Target, 2,4-dihydroxyhept-2-ene-1,7-dioic acid aldolase from Acetobacteraceae (possibly a single domain of it): MITTARVETATPSRYLGQLCKHFAHRIPASHDERQGRIEFPEALCELEAEEGALVLRLTTAEEAVMARMQKVVADHLLRFAFRDPPQVVWQPG

Starting design, a minibinder of 94 residues: QRRQRREPLTERDIRQYVRMLRREGRRSAHNVRAFERELDRTERRVLRRLRRNQRRRHRQHEEQIEEEDFELLSELINVYDKYEPEGQEVLGLQ

Predicted structure:
Amino acid sequence: MITTARVETATPSRYLGQLCKHFAHRIPASHDERQGRIEFPEALCELEAEEGALVLRLTTAEEAVMARMQKVVADHLLRFAFRDPPQVVWQPG
Amino acid sequence: QRRQRREPLTERDIRQYVRMLRREGRRSAHNVRAFERELDRTERRVLRRLRRNQRRRHRQHEEQIEEEDFELLSELINVYDKYEPEGQEVLGLQ
């Protein structure tokens, strides 16, 4: 199953890099200025920096895993964006 | 009004950030006492590094400053991740 969040932000490439760098200490993760990928044990997180937004895509096999992944990824983004926290809304697909 | 969006971290920012993590960890960490002790030790270490970084700032590019500040925040978040059960399960680490 797949869910996506389009997070409006003035600095999408910055947050993309921060998320990927943070998790790369523990699990396989890579990125460039526009795209990123974090390979969690039971999920794939793909990141894309668009003009004015960070797009987060989660792929999991189970709904319970999806719910935990959504919380973990969003919480980490909000912690890095503590001065100007964006809204994170997940949608199917 | 323009606001530079990449303001360097201050000691106040670090202390506020630690306060936020402590509040969240009191609700969700599986060993609150150990979490708070490690968070306190990490806060002291991070503040020392911040002061050192600030003293050297006239020699550094803005990108390097931003990367150093990110590393400080990431270290604090690593303490939280270590004690938070849902994050541990998602990361597959014990």

The site lay mostly along the target's helices. Its middle was formed by His22, His76, Arg79 and Phe80, with Phe82 and Arg83 on an adjoining loop. Arg14 and Lys21 put positive charge on one flank, while the other offered a hydrophobic patch of Phe23, Ile27, Phe40, Met69 and Val72, bordered by Arg26, Arg68 and Lys71.

The starting binder laid helix 3 across the middle and helix 4 against the hydrophobic patch. Its helix 1 and N-terminal loop reached the target around Arg79, Phe82, Arg83 and Arg14. All structures and outcomes here were computed, and none was confirmed by experiment.

## Trial 1: Leu93 to Tyr

For the binder variant with Leu93 mutated to Tyr, the predicted strength of binding held steady. Both side chains rested against target Arg26 from the binder's C-terminal loop, so the ring found no new partner. Nearby, binder Glu89 and Val90 lost contact with target Arg68, and Val90 also with target Val72, at no evident net cost. The starting design was retained.

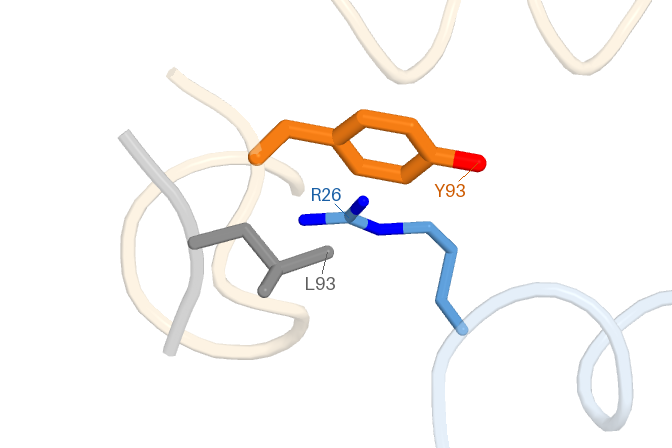
Binder Leu93 to Tyr beside target Arg26, with the old side chain in gray, the new one in orange and the target in blue. Throughout, dashed lines are the polar contacts of just the one model drawn; only those that persist from model to model count as bonds in the text.

## Trial 2: Pro8 to Ile

Benchmarked against the starting design, the Pro8 to Ile variant ranked lower for predicted binding and was dropped. This binder loop position kept its backbone hydrogen bond to target Arg83, but neighbouring Glu7 lost its own. Proline restricts the backbone, and it may have held the loop in a shape that let both residues engage the arginine.

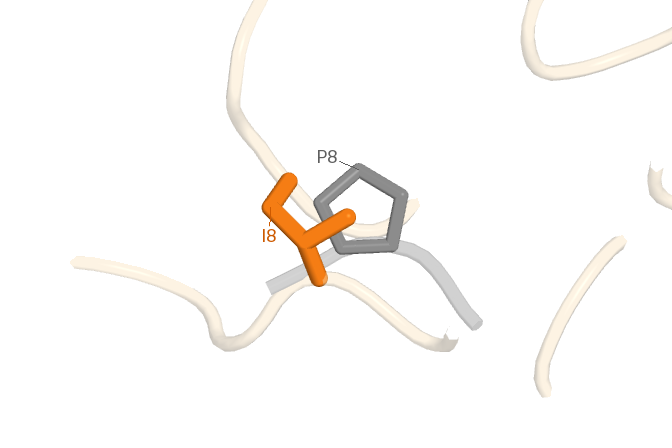
Pro8 to Ile in the binder, with no target residue near enough to be drawn.

## Trial 3: Asp81 to Tyr

Following mutation of binder Asp81 to Tyr, the complex showed impaired binding in the prediction. From helix 3, the aspartate had hydrogen bonded to target His22 and His76. Tyrosine instead leaned on His76 and hydrogen bonded to target Arg79, while binder Glu89 and Val90 came away from target Arg68. The new contacts apparently could not replace a compact carboxylate linking the histidines, and Asp81 stayed.

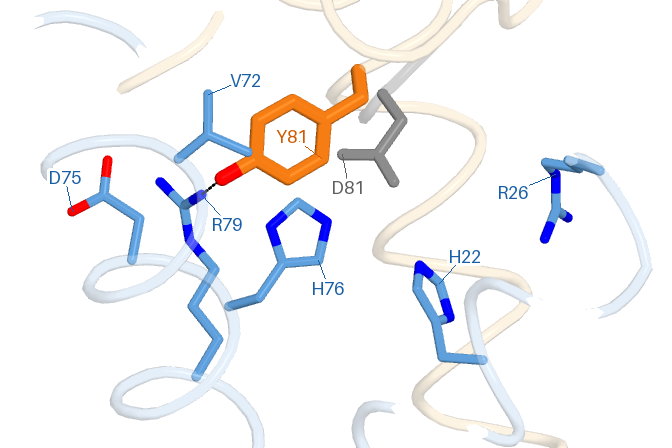
Binder Asp81 to Tyr among target residues including His22, His76 and Arg79.

## Trial 4: Gly87 to Thr

Mutating binder Gly87 to Thr gave a large predicted improvement on the starting design. In helix 4, glycine had only grazed target Val72, and threonine made similarly light contact with target Val72 and His76. Binder Asp81 also gained packing against His76. These small changes did not explain so large an effect, though replacing a flexible glycine may have steadied the helix. The variant became the best design so far, and Thr87 was carried forward.

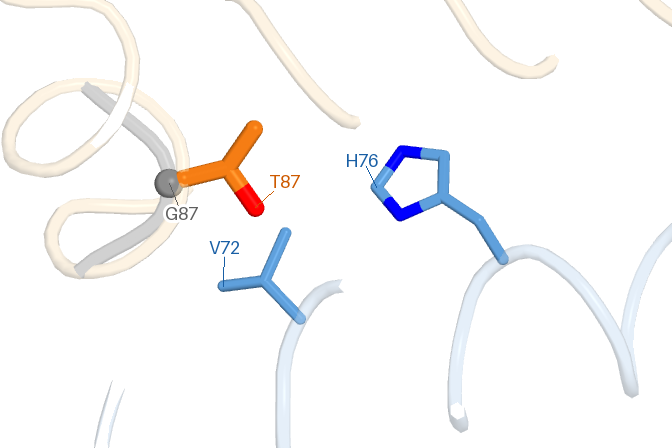
Binder Gly87 to Thr with target Val72 and His76.

## Trial 5: Glu86 to Trp

Mutating binder Glu86 to Trp left predicted binding to the target essentially unchanged. In the best design so far, this helix 4 glutamate lay against target Arg68 and Lys71, and tryptophan did the same. The long stems of these basic residues seemed to accept an aromatic neighbour as readily as an acidic one. The mutation was not kept.

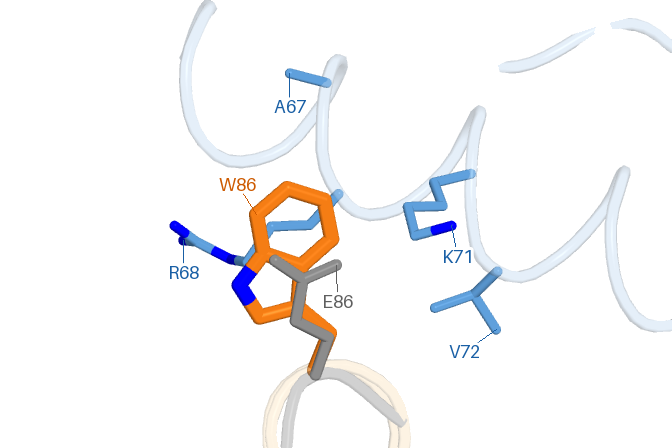
Binder Glu86 to Trp near target Ala67, Arg68, Lys71 and Val72.

## Trial 6: Gly92 to Ile

For the Gly92 to Ile variant, the computed strength of binding fell. Either residue at this binder loop position only brushed target Pro41, and binder Leu93 gained packing on that proline, so the contacts offered no clear cause. Glycine may have allowed a turn after helix 4 that a branched residue adopts less easily. Gly92 was retained.

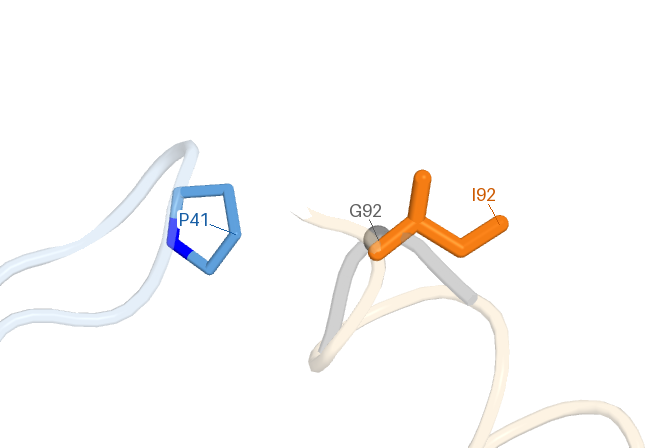
Binder Gly92 to Ile next to target Pro41.

## Trial 7: Leu73 to Tyr

Compared with the best design so far, the Leu73 to Tyr variant ranked far lower for predicted binding. Leucine in binder helix 3 had sat against target Phe82, and tyrosine reached target Phe80 as well. However, binder Leu9 lost target Phe82 and binder Phe70 lost target His22, suggesting that the larger, more polar ring disturbed the surrounding fit. A new salt bridge from binder Glu86 to target Lys71 did not compensate, and Leu73 stayed.

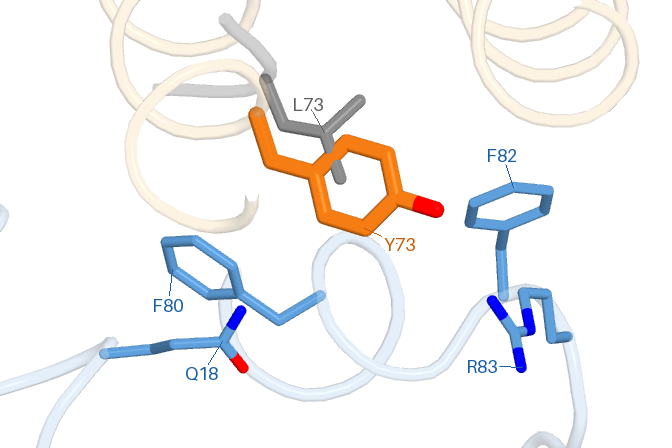
Binder Leu73 to Tyr with target Gln18, Phe80, Phe82 and Arg83.

## Trial 8: Arg5 to Ala

After mutation of binder Arg5 to Ala, the modelled complex bound about as well as before. The arginine, in the N-terminal loop, had placed a positive charge close to target Arg14. Alanine removed that charge and made a backbone hydrogen bond to Arg14. Any repulsion had probably been mild, as it often is on a flexible loop, and the mutation was not adopted.

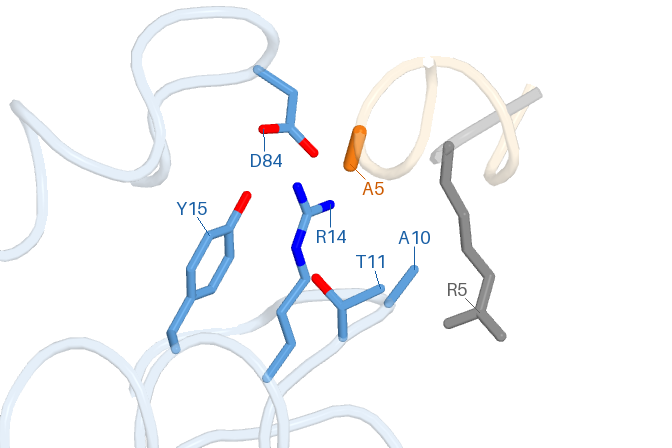
Binder Arg5 to Ala near target residues including Thr11, Arg14 and Tyr15.

## Trial 9: Glu89 to Asp

Mutating binder Glu89 to Asp was a predicted step back from the best design so far. The helix 4 glutamate had packed along target Arg68, whereas aspartate formed a salt bridge with it. Binder Glu86 also gained a salt bridge to target Lys71, but binder Leu91 lost contact with target Arg26. Pairing through the shorter side chain may have shifted the helix, costing more in packing than it returned in charge attraction. Glu89 was kept.

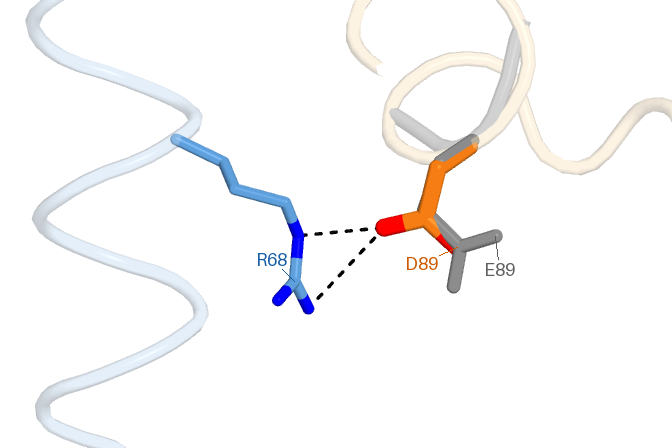
Binder Glu89 to Asp beside target Arg68.

## Trial 10: Val90 to Leu

Mutating binder Val90 to Leu left expected binding about where it was. Both residues reached from helix 4 to target Phe40, Arg68, Met69 and Val72, so this largely hydrophobic patch appeared to have room for an extra carbon. Binder Glu86 gained a salt bridge to target Arg68 and binder Thr87 settled against target Val72, without a net benefit. Val90 remained.

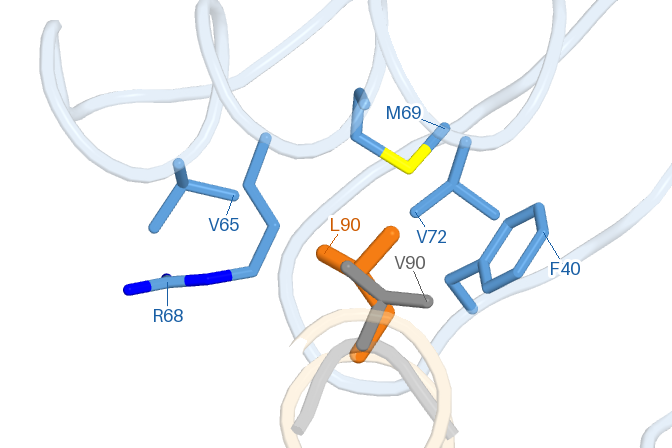
Binder Val90 to Leu among target Phe40, Val65, Arg68, Met69 and Val72.

## Trial 11: Tyr17 to Gly

For the Tyr17 to Gly variant, the predicted strength of binding dropped steeply. From binder helix 1, tyrosine had packed against target Arg79 and Phe82 and hydrogen bonded to the Arg79 backbone. Glycine scarcely reached Phe82. Binder Leu9 moved from target Phe82 to Arg83 and binder Asp13 gained packing on both, while binder Glu66 and Glu67 lost their salt bridges to target Arg14 and Lys21. Removing the side chain probably left a gap and loosened the helix. The mutation was discarded.

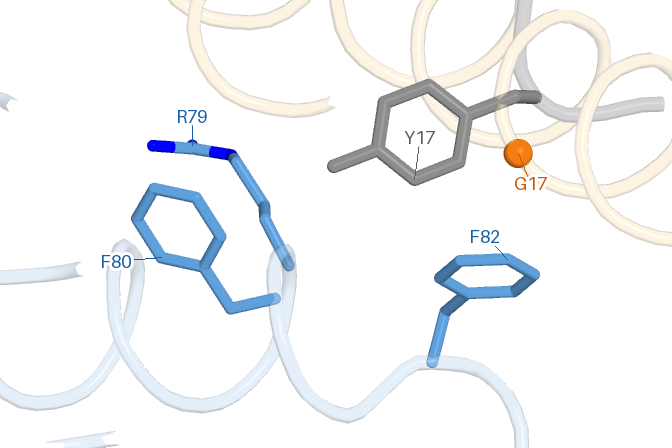
Binder Tyr17 to Gly with target Arg79, Phe80 and Phe82.

## Trial 12: Glu67 to Gln

Set against the best design so far, the Glu67 to Gln variant ranked about equally for predicted binding. The salt bridge from this binder helix 3 position to target Lys21 became a hydrogen bond, and binder Glu86 gained a salt bridge to target Lys71. Either a neutral polar partner sufficed for Lys21 or the changes offset each other. Glu67 stayed.

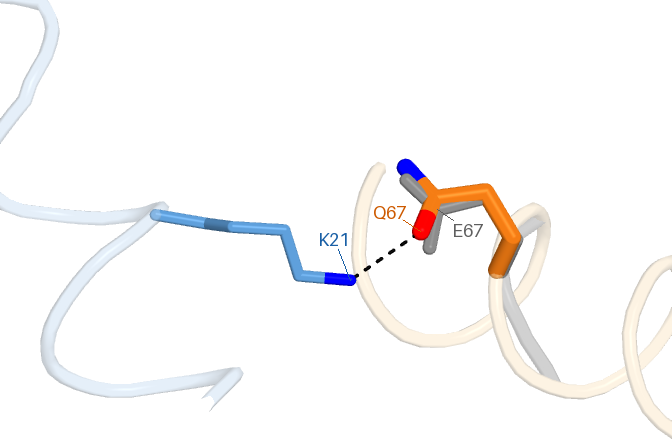
Binder Glu67 to Gln next to target Lys21.

## Trial 13: Ser74 to Leu

Following mutation of binder Ser74 to Leu, the complex showed severely impaired binding in the model. Serine had hydrogen bonded to target His22 from helix 3, and leucine could only press against the ring. Binder Phe70 lost contact with His22 and binder Ile77 with target Arg79, although binder Thr87 gained packing on target His76. The position seemed to need a small polar group, with leucine both removing the bond and crowding its neighbours. Ser74 was retained.

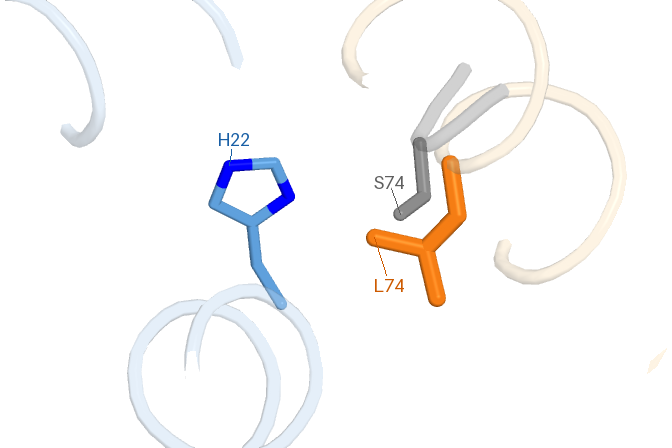
Binder Ser74 to Leu beside target His22.

## Trial 14: Phe70 to Ile

Mutating binder Phe70 to Ile was a computed regression from the best design so far. The helix 3 phenylalanine had spanned target Gln18, Lys21, His22 and Phe80. Isoleucine kept Gln18 and Phe80 and picked up target Arg14, but no longer reached Lys21 or His22. Hydrophobicity alone appeared insufficient without the reach of the flat ring, and Phe70 was kept.

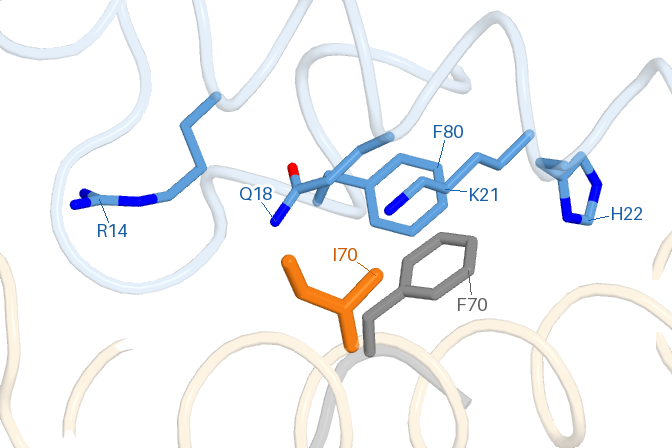
Binder Phe70 to Ile among target Arg14, Gln18, Lys21, His22 and Phe80.

## Trial 15: Tyr17 to Leu

Mutating binder Tyr17 to Leu strengthened predicted binding to the target. Leucine gave up the tyrosine's hydrogen bond and packing with target Arg79 but stayed against target Phe82. Elsewhere in helix 1, binder Asp13 and Gln16 closed onto Phe82 as binder Leu9 left it, and Asp13 also packed against target Arg83.

Together with the glycine variant, this suggested that position 17 needed hydrophobic bulk against Phe82 more than it needed the hydroxyl. The more compact leucine may have let helix 1 sit closer. This variant, carrying Leu17 and Thr87, became the best design so far.

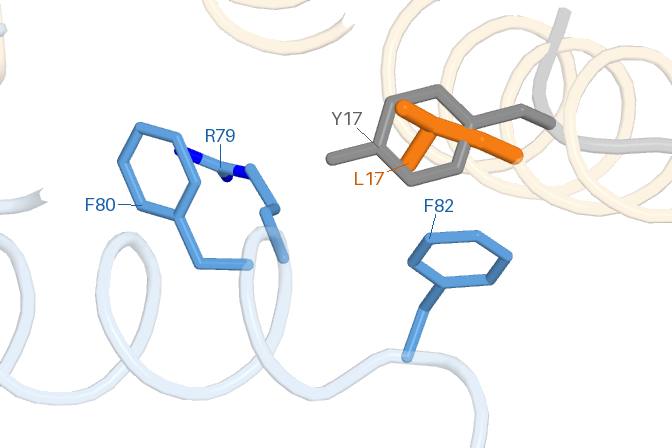
Binder Tyr17 to Leu with target Arg79, Phe80 and Phe82.

## Trial 16: Asp81 to Leu

For the binder's Asp81 to Leu variant, the modelled strength of binding declined. Leucine preserved packing on target His76 but could not hydrogen bond to it or to target His22. Binder Tyr80 lost its hydrogen bond to target Arg79, and binder Glu89 and Val90 parted from target Arg68. New contacts from binder Gln4, Pro8 and Gln16 did not make up the difference. Since tyrosine had also broken the histidine bonds and ranked lower, those bonds were the likely reason to prefer Asp81, which stayed.

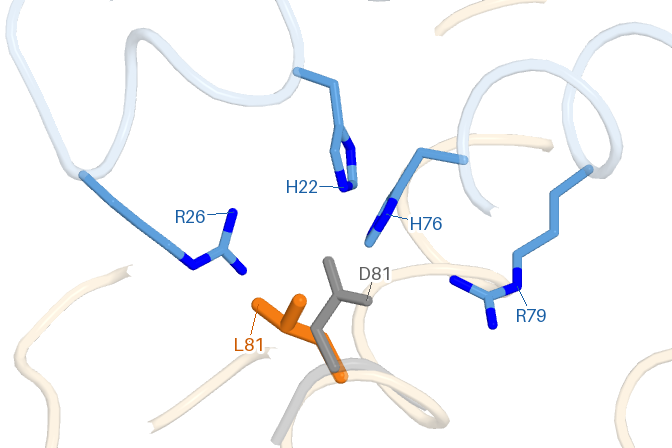
Binder Asp81 to Leu near target His22, Arg26, His76 and Arg79.

## Trial 17: Gln16 to Arg

Benchmarked against the best design so far, the Gln16 to Arg variant ranked about level for computed binding. Arginine kept the packing between this binder helix 1 position and target Phe82, and added a hydrogen bond to that residue's backbone. Such a bond competes with water and restrains a flexible side chain, which may be why it brought no clear gain. Gln16 was retained.

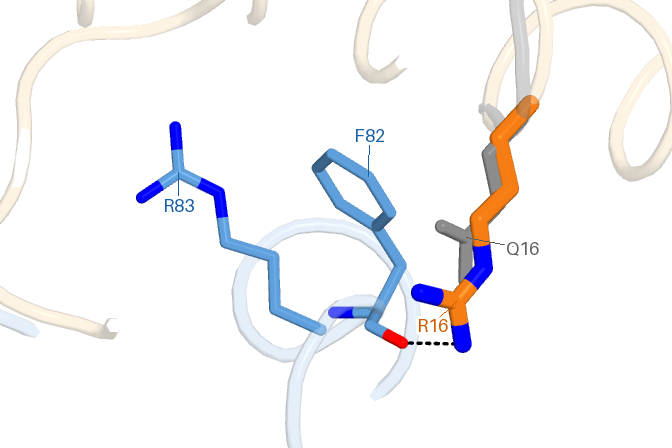
Binder Gln16 to Arg beside target Phe82 and Arg83.

## Trial 18: Arg6 to Tyr

After mutation of binder Arg6 to Tyr, the complex showed much the same predicted binding. Tyrosine still lay against target Arg14, now without the like charge, and binder Gln4 gained a backbone hydrogen bond to that arginine. As at position 5, removing a positive charge from the loop seemed to matter little. The mutation was not carried forward.

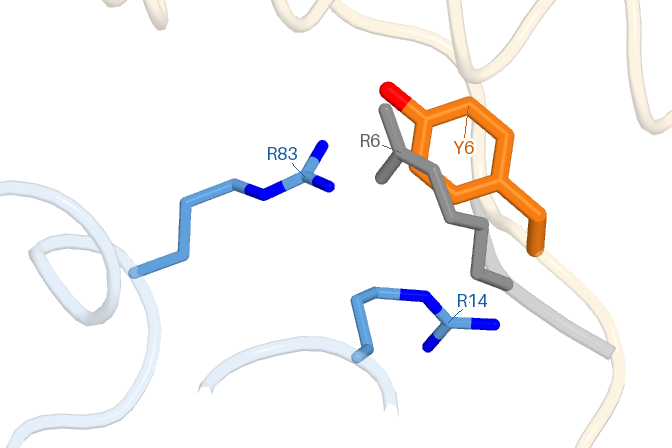
Binder Arg6 to Tyr with target Arg14 and Arg83.

## Trial 19: Glu7 to Arg

Mutating binder Glu7 to Arg brought no clear predicted change from the best design so far. This loop residue kept its backbone hydrogen bond to target Arg83, even though the new side chain put a like charge nearby. The reversal was probably tolerated because the contact ran through the main chain. Glu7 remained.

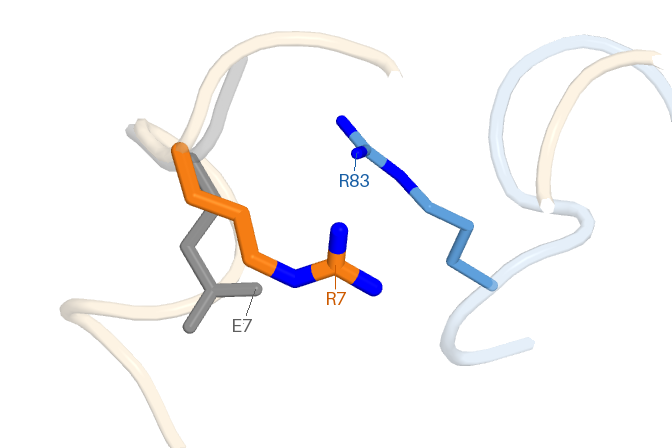
Binder Glu7 to Arg next to target Arg83.

## The best design and what the predictions favored

The best design overall combined Gly87 to Thr with Tyr17 to Leu. It ranked far above the starting design for predicted binding, and its interface was modelled with confidence.

Final sequence: QRRQRREPLTERDIRQLVRMLRREGRRSAHNVRAFERELDRTERRVLRRLRRNQRRRHRQHEEQIEEEDFELLSELINVYDKYEPETQEVLGLQ

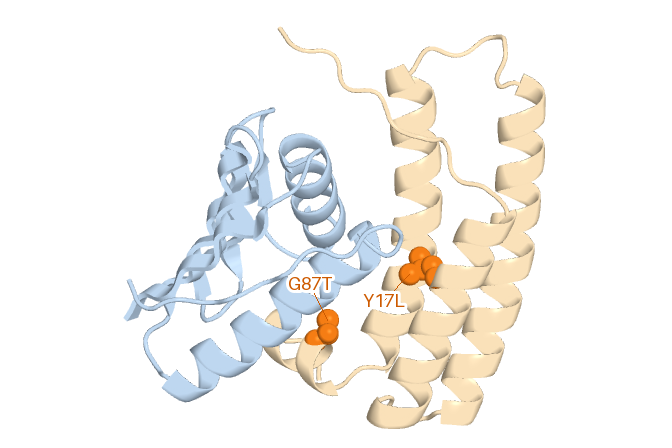
The whole final complex, with the target in pale blue, the binder in pale orange and the changed side chains, Leu17 and Thr87, as orange spheres.

The predictions favored a closely fitted helix 3 at the centre of the interface. That meant an aromatic ring at binder position 70, leucine at 73 against target Phe80 and Phe82, a small hydrogen-bonding serine at 74 for target His22, and aspartate at 81 to link target His22 and His76. Binder Ile77 and Tyr80 also contacted this region but were not varied.

On helix 1, the predictions favored a hydrophobic side chain at position 17 against target Phe82, with leucine ahead of tyrosine and glycine far behind. On helix 4, they strongly preferred threonine to glycine at 87, preferred glutamate to aspartate at 89, and accepted valine or leucine at 90. In the binder's loops, Pro8 and Gly92 each fared better than isoleucine, while positions 5, 6, 7 and 93 tolerated the substitutions tried, as did helical positions 16, 67 and 86.

The changes to avoid most, by these predictions, were a bulky ring at 73, a larger nonpolar residue at 74 and loss of the side chain at 17, followed by giving up the ring at 70 or the histidine bonds at 81. Extra salt bridges and charge adjustments at the rim did not come with better rankings, so the predictions favored preserving the fit around target His22, His76, Phe80 and Phe82.